Acetolactate synthase is an enzyme of branched-chain amino acid synthesis. The target here comes from a Planctomycetota bacterium and may represent a single domain of the protein.

Target sequence: MTMMHTITVVLDAQAATIQRLLGVVRRRGFELMRLDVSRTCSDGLFQARLRVRGSRRAETLIRQIANIVEVQQVALIQAASIRAA

The site is an exposed β-sheet, including the strand from Gln72 to Ile77, and an adjoining helix carrying Glu59, Ile62, Arg63 and Ala66. The binder is a 124-residue nanobody, numbered sequentially rather than by an antibody scheme.

Starting nanobody: QVQLVESVGGLVQPGDSLRLSCAASGPTSSFSVMAWFRQVPGKEREFVSHIFPGIAPFYADSVEGRFTISRDSAKRTVYLQMNTLAPEDTAAYYCAAFRGVKVITFNYRSASSWGQGTLVTVSS

In silico complex, binder last:
């Protein structure tokens, strides 16, 4: 079953850290649907929000993301109800 | 063991605002990762927002731009400011505490503590 997942990641704002993050997403068989990255002004950190699509367990993906040395935190967010238009 | 006490909710009209609070008592280290969930009767609890110390808050798509989570560390209290309320926001709102660990899944099974819930009703 292919599912959409929302993942938030806090990681060091260094060269190639976003590339490394996206490499894990691809290697684990997830399709990146959206990426929002912002840099906190005072902390030297990126805060990334990913929407990914895949049929594999997202819990396994977030553990692999956590193995990236520059990653400080990763969270899997349950899908929220979408408001009817 | 952290105990969580939510403020009283209310009955409001569409477009109104309401602010919920959740006060934590117990070990200070347990007040590090806080979240709000909500539940419509007959459905699973759904994520609304979370807040970590020193990190920008995160929101479910259905409430982003309308709800704001904040914390007051001195009062050990987390708040949910709910603006532009609509009937679909009617639910029991729960605050939850999570262990401050590197890998978190925000669902009802992962929380270390829950508040008792507070009903917010938005009449049509």
């Amino acid at each position: 079953m292919t599912m959409m997942h929302t993942i938030t990641v806090v990681l060091d704002a260094q060269a190639a850290t976003i590339q490394r993050l996206l490499g894990v997403v691809r290697r684990r068989g997830f399709e990146l649907m959206r990426l929002d990255v912002s840099r906190t002004c005072s902390d030297g950190l990126f805060q990334a929000r990913l929407r990914v699509r895949g049929s594999r367990r997202a819990e396994t993906l977030i553990r692999q993301i956590a193995n990236i040395v520059e990653v400080q935190q990763v969270a899997l967010i349950q899908a929220a109800s979408i408001r009817a238009a | 063991q952290v105990q969580l006490v939510e403020s009283v909710g209310g009955l409001v009209q569409p477009g109104d605002s309401l602010r919920l609070s959740c006060a934590a008592s117990g070990p200070t280290s347990s007040f590090s990762v806080m979240a709000w969930f909500r539940q419509v009767p007959g459905k699973e609890r759904e994520f609304v927002s979370h807040i970590f110390p020193g990190i920008a808050p995160f929101y479910a798509d259905s409430v982003e731009g309308r709800f704001t989570i904040s914390r007051d560390s001195a009062k050990r209290t987390v708040y949910l400011q709910m603006n532009t309320l609509a009937p679909e926001d009617t639910a029991a709102y729960y605050c939850a505490a999570f262990r401050g660990v590197k890998v978190i899944t925000f669902n009802y099974r992962s929380a270390s503590s829950w508040g008792q819930g507070t009903l917010v009703t938005v009449s049509s």

Each variant is made from, and compared with, the best design so far, called the template. All structures and binding effects are computed, not measured, and may be mistaken.

## Variant 1: positions 102 and 105

The double replacement p.Lys102Glu/p.Thr105Glu in CDR3 is predicted to weaken binding. In the template, Lys102 hydrogen-bonds to the backbone of target Ala66 and Val71, while Thr105 rests against target Leu76. The variant cannot be placed reliably on the target. Glutamate cannot donate lysine's side-chain hydrogen bonds, a plausible cost, but the effects of the two replacements cannot be separated.

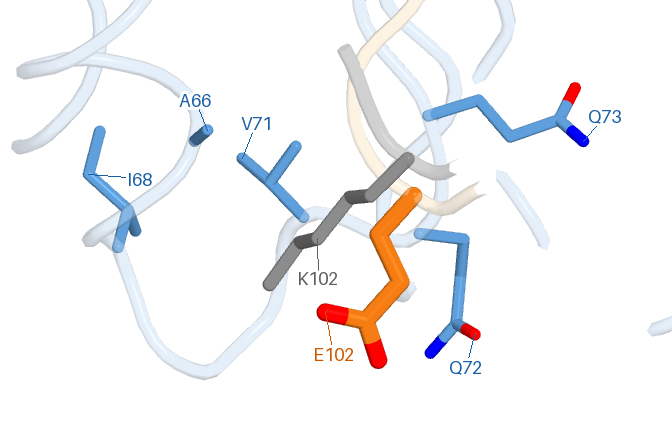
The p.Lys102Glu replacement near target Ala66, Val71 and Gln72, with the old side chain gray, the new one orange and target residues blue. These views use one predicted model apiece and draw its polar contacts as dashes; a bond that most other predictions lack is treated as absent in the text.

## Variant 2: position 55

In CDR2, p.Ile55Leu leaves predicted binding essentially unchanged. Isoleucine touches target Val10 and Gln47, whereas leucine touches only Val10, suggesting that the Gln47 contact contributes little. The template keeps isoleucine.

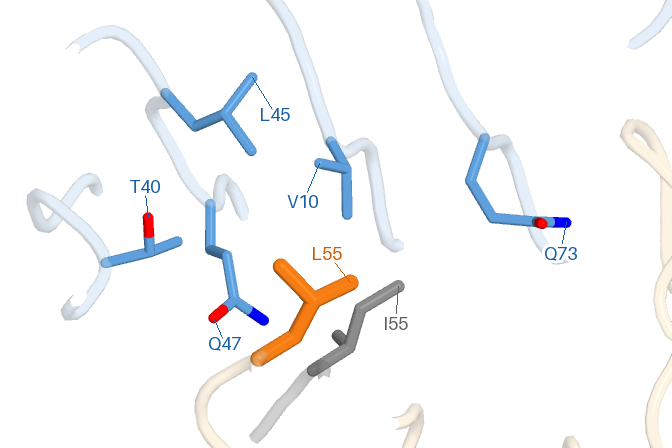
The p.Ile55Leu replacement near target Val10 and Gln47.

## Variant 3: position 105

The p.Thr105Tyr variant is a far better predicted binder and becomes the template. Threonine meets only target Leu76; tyrosine keeps that contact and reaches Glu59 on the target helix. Its broad ring probably covers surface between strand and helix that a short side chain leaves exposed.

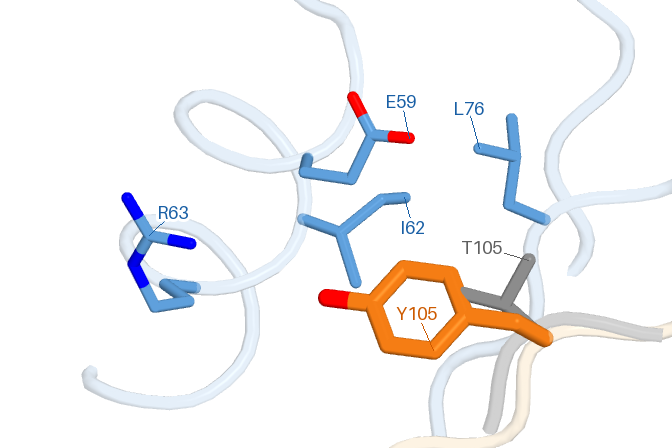
The p.Thr105Tyr replacement near target Glu59 and Leu76.

## Variant 4: position 101

Predicted binding is about the same with p.Val101Ala in CDR3. Valine only grazes target Gln73, and alanine hydrogen-bonds to it through the backbone, which requires no particular side chain. Valine stays.

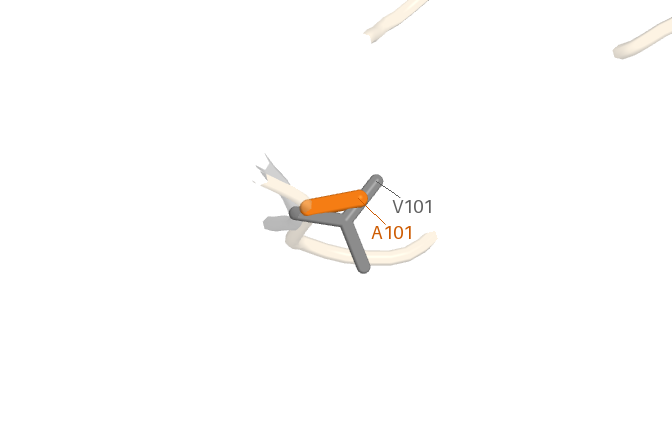
The p.Val101Ala replacement, with no target residue close enough to be drawn.

## Variant 5: position 103

The CDR3 replacement p.Val103Tyr is predicted to diminish binding sharply and is discarded. Valine lies against target Ile62 and Val74, and tyrosine adds Arg63 and Ala66. Despite this wider contact, the ring may be too bulky for the space beside the helix and may disturb the loop's fit.

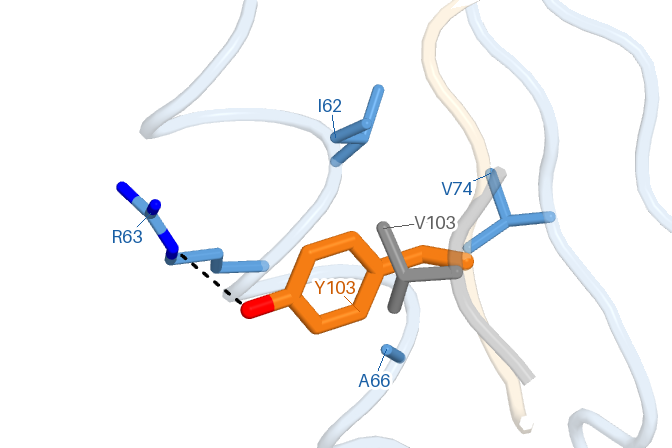
The p.Val103Tyr replacement among target Ile62, Arg63, Ala66 and Val74.

## Variant 6: position 58

With p.Phe58Tyr in CDR2, predicted binding holds steady. Both rings lie across target Thr8, Arg49 and Ile77, and tyrosine also reaches Thr6. Its hydroxyl gains no hydrogen bond to the target, and the template is unchanged.

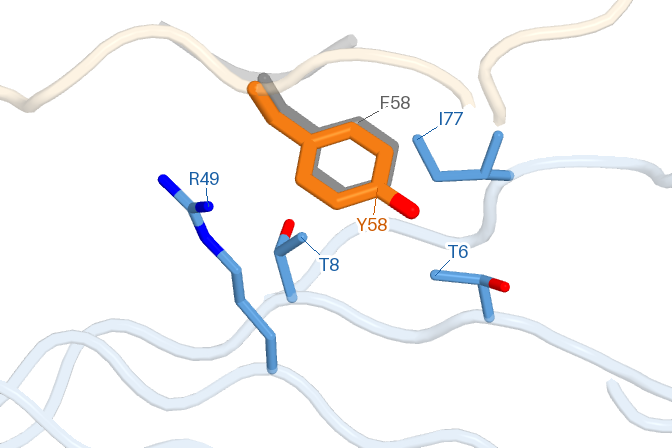
The p.Phe58Tyr replacement near target Thr6, Thr8, Arg49 and Ile77.

## Variant 7: position 58

The p.Phe58Asp replacement is predicted to strengthen binding and is carried forward. Where phenylalanine merely packs, aspartate hydrogen-bonds to target Thr8 and forms a salt bridge with target Arg49, while still touching Ile77. A carboxylate appears to complement this polar, positively charged patch better than either ring.

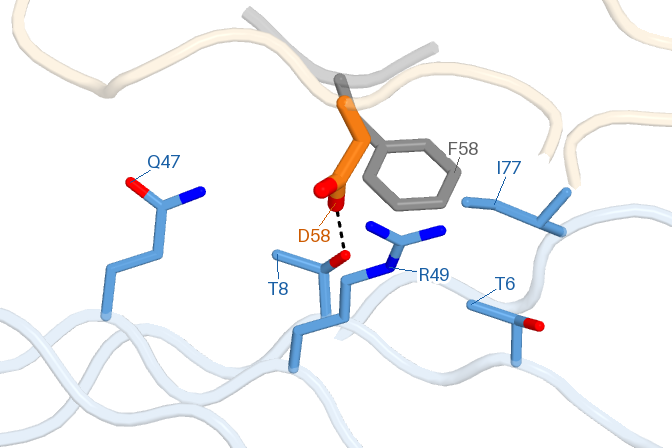
The p.Phe58Asp replacement near target Thr8, Arg49 and Ile77.

## Variant 8: position 101

No clear change in predicted binding follows p.Val101Gly. In the current template, valine already makes the backbone hydrogen bond to target Gln73, and glycine preserves it. Nearby, binder Val103 trades target Val74 for Ile62. The side chain at 101 again seems dispensable, and the template stands.

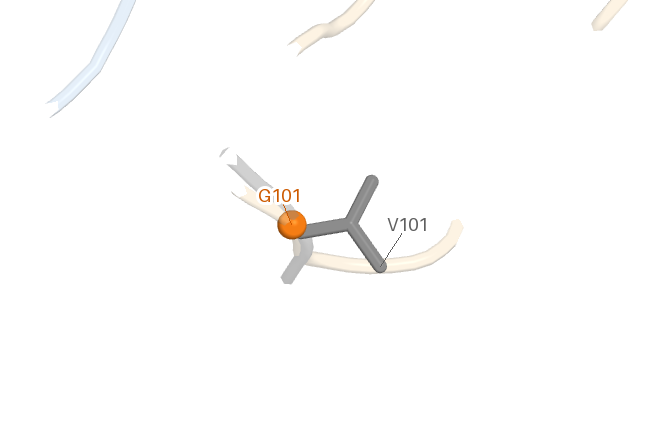
The p.Val101Gly replacement, with no target residue near enough to appear.

## Variant 9: position 58

Introducing p.Asp58Leu gives a poorer predicted binder, so aspartate remains. Leucine touches target Thr8, Arg49 and Ile77 but can form neither the hydrogen bond nor the salt bridge. Since the two residues are similar in size, polar chemistry is the likely source of aspartate's advantage.

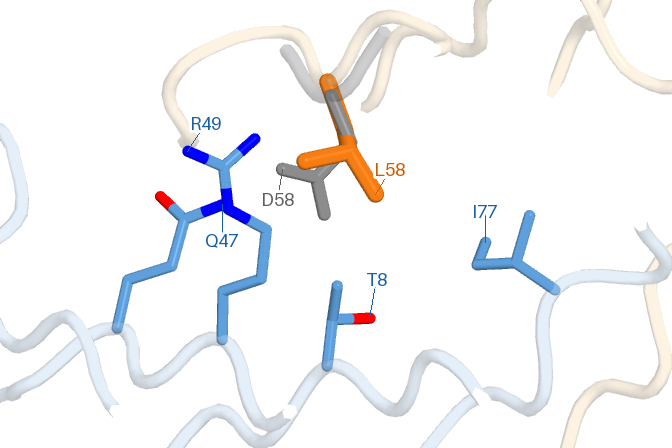
The p.Asp58Leu replacement near target Thr8, Arg49 and Ile77.

## Variant 10: position 107

In CDR3, p.Asn107Gly is predicted to weaken binding and is not kept. Both residues only brush target Gln78, and binder Val103 gains contact with target Ile62, so the contacts do not explain the loss. Glycine may make the loop too flexible.

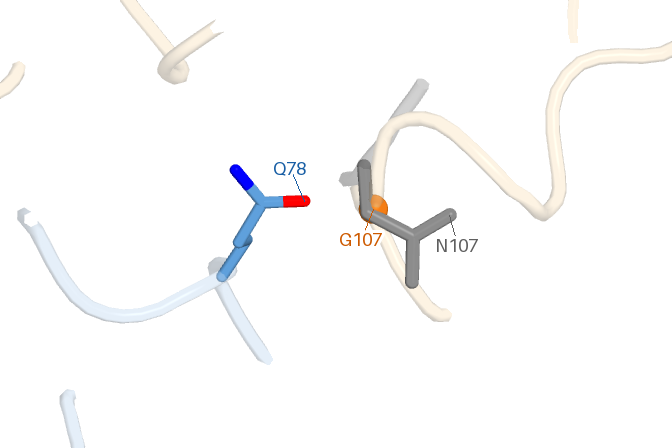
The p.Asn107Gly replacement beside target Gln78.

## Variant 11: positions 52 and 57

The CDR2 pair p.Phe52Tyr/p.Pro57Ala makes a poorer predicted binder and is set aside. Either ring at 52 contacts target Gln73. Pro57 has no persistent target contact, while alanine gains a backbone hydrogen bond to target Arg49. Losing proline's rigidity could outweigh that gain, although this variant cannot assign the cost to either replacement.

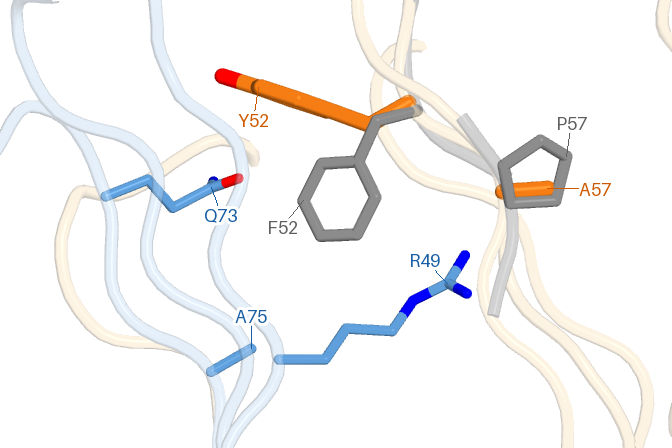
The p.Phe52Tyr/p.Pro57Ala replacements near target Arg49, Gln73 and Ala75.

## Variant 12: positions 55 and 57

Together, p.Ile55Val/p.Pro57Ala are predicted to diminish binding, leaving the template in place. Valine retains isoleucine's contacts with target Val10 and Gln47, and Ala57 makes a glancing new contact with Gln47. Both variants lacking Pro57 fare worse, hinting that it shapes CDR2, but it is never replaced alone.

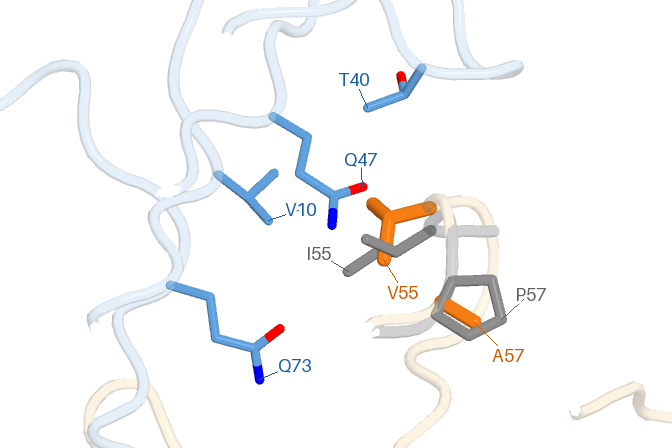
The p.Ile55Val/p.Pro57Ala replacements near target Val10 and Gln47.

## Variant 13: positions 103 and 106

The CDR3 variant p.Val103Gly/p.Phe106Val is a much poorer predicted binder and is dropped. Gly103 loses valine's packing against target Val74 and only skims its surroundings. Val106 gives up phenylalanine's packing on target Ala75 and Ile77 and its backbone pairing with Gln78, keeping that with Leu76.

Binder Lys102 also loses its backbone pairing with target Val74. Binder Phe52 and Tyr105 gain contacts with target Ala75 and Gln78, respectively, but these apparently cannot offset looser pairing along the strand. Either replacement could be responsible.

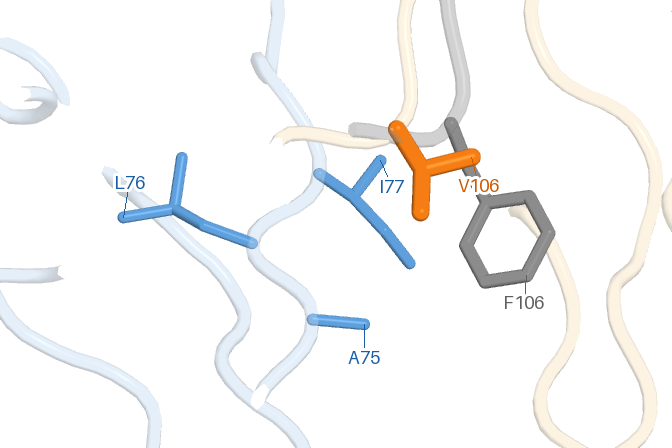
The p.Phe106Val replacement near target Ala75, Leu76 and Ile77.

## Variant 14: positions 106 and 110

Combining p.Phe106Val/p.Ser110Tyr in CDR3 is predicted to boost binding, and both enter the template. Val106 loses phenylalanine's contact with target Ala75 but retains Ile77 and the backbone pairing with Leu76 and Gln78. Neither serine nor tyrosine at 110 steadily touches the target.

Elsewhere, binder Phe52 reaches target Ala75, and binder Tyr108 gains a backbone hydrogen bond to target Gln78. Binder Val103 shifts from target Val74 to Ile62, which binder Tyr105 no longer touches. The loop may settle more favorably, though neither replacement can be credited alone. Because valine is acceptable at 106 here, Gly103 becomes the likelier liability in the previous variant.

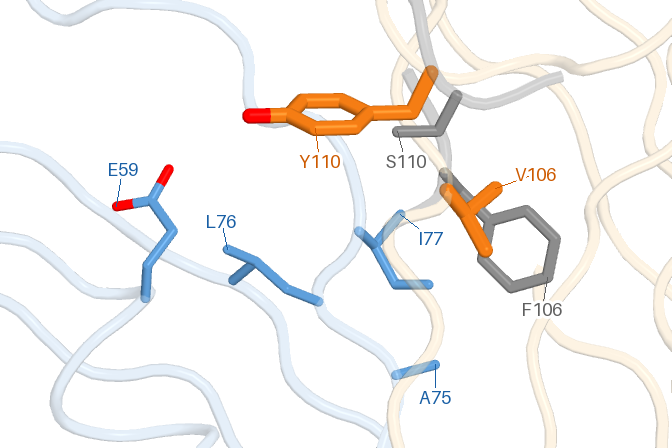
The p.Phe106Val/p.Ser110Tyr replacements, with target Glu59, Ala75, Leu76 and Ile77.

## Variant 15: position 52

On its own, p.Phe52Tyr has no appreciable effect on predicted binding, and phenylalanine stays. Tyrosine keeps the contact with target Gln73 but loses Ala75. This tolerance points toward p.Pro57Ala as the cost in variant 11, although the templates differ.

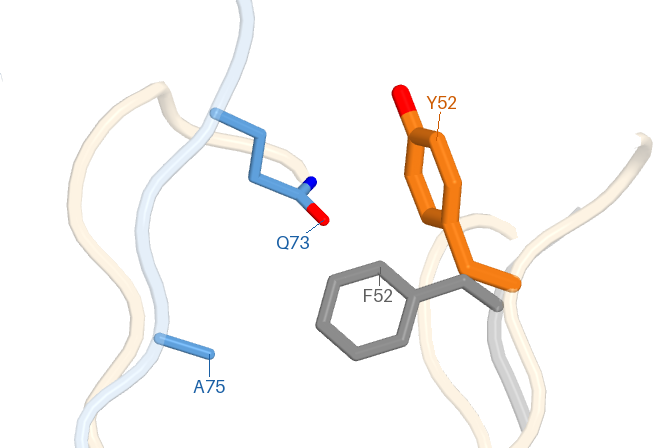
The p.Phe52Tyr replacement near target Gln73 and Ala75.

## Variant 16: position 105

The p.Tyr105Gly replacement is predicted to weaken binding severely and is rejected. It removes the ring that lies against target Glu59 and Leu76, and no dependable binding arrangement emerges. Together with tyrosine's advantage over threonine, this suggests that the ring anchors CDR3.

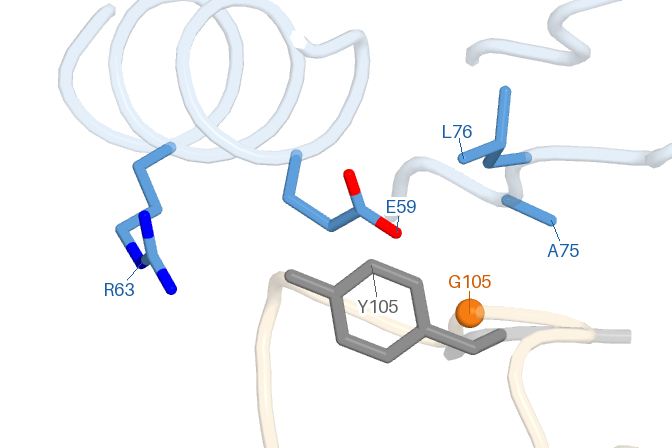
The p.Tyr105Gly replacement near target Glu59 and Leu76.

## What the target favors

The best design overall is variant 14, carrying p.Phe58Asp/p.Thr105Tyr/p.Phe106Val/p.Ser110Tyr. It is a far better predicted binder than the starting nanobody, with moderate confidence in its modelled interface.

Final nanobody: QVQLVESVGGLVQPGDSLRLSCAASGPTSSFSVMAWFRQVPGKEREFVSHIFPGIAPDYADSVEGRFTISRDSAKRTVYLQMNTLAPEDTAAYYCAAFRGVKVIYVNYRYASSWGQGTLVTVSS

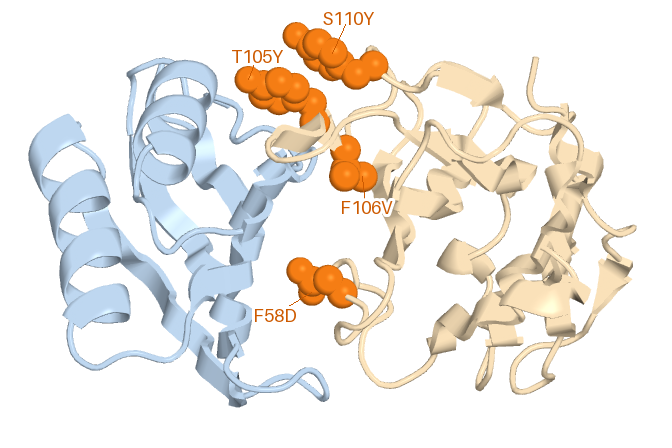
The whole final complex, with the target pale blue, the binder pale orange and side chains that differ from the start shown as orange spheres.

The predictions favor a CDR3 that extends the target's sheet, with binder Lys102, Ile104 and Val106 pairing backbone to backbone along target Val74, Leu76 and Gln78. Along this loop, they favor tyrosine at 105 against target Glu59 and Leu76, a compact hydrophobic residue at 103, and retention of lysine at 102. Valine suits 106 when accompanied by Tyr110.

On the sheet's face, the preference is for acidic partners. Binder Asp58 engages target Thr8 and Arg49, while framework Asp61 and Glu64 add salt bridges to the patch formed by target Arg49 and Arg51.

Position 101 accepts smaller side chains, and 52 and 55 tolerate tyrosine and leucine, respectively. The predictions argue against tyrosine at 103, glycine at 105 or 107, and leucine in place of Asp58. With less certainty, because these replacements occur only in pairs, they also discourage glycine at 103, glutamate at 102 and 105, and the loss of Pro57.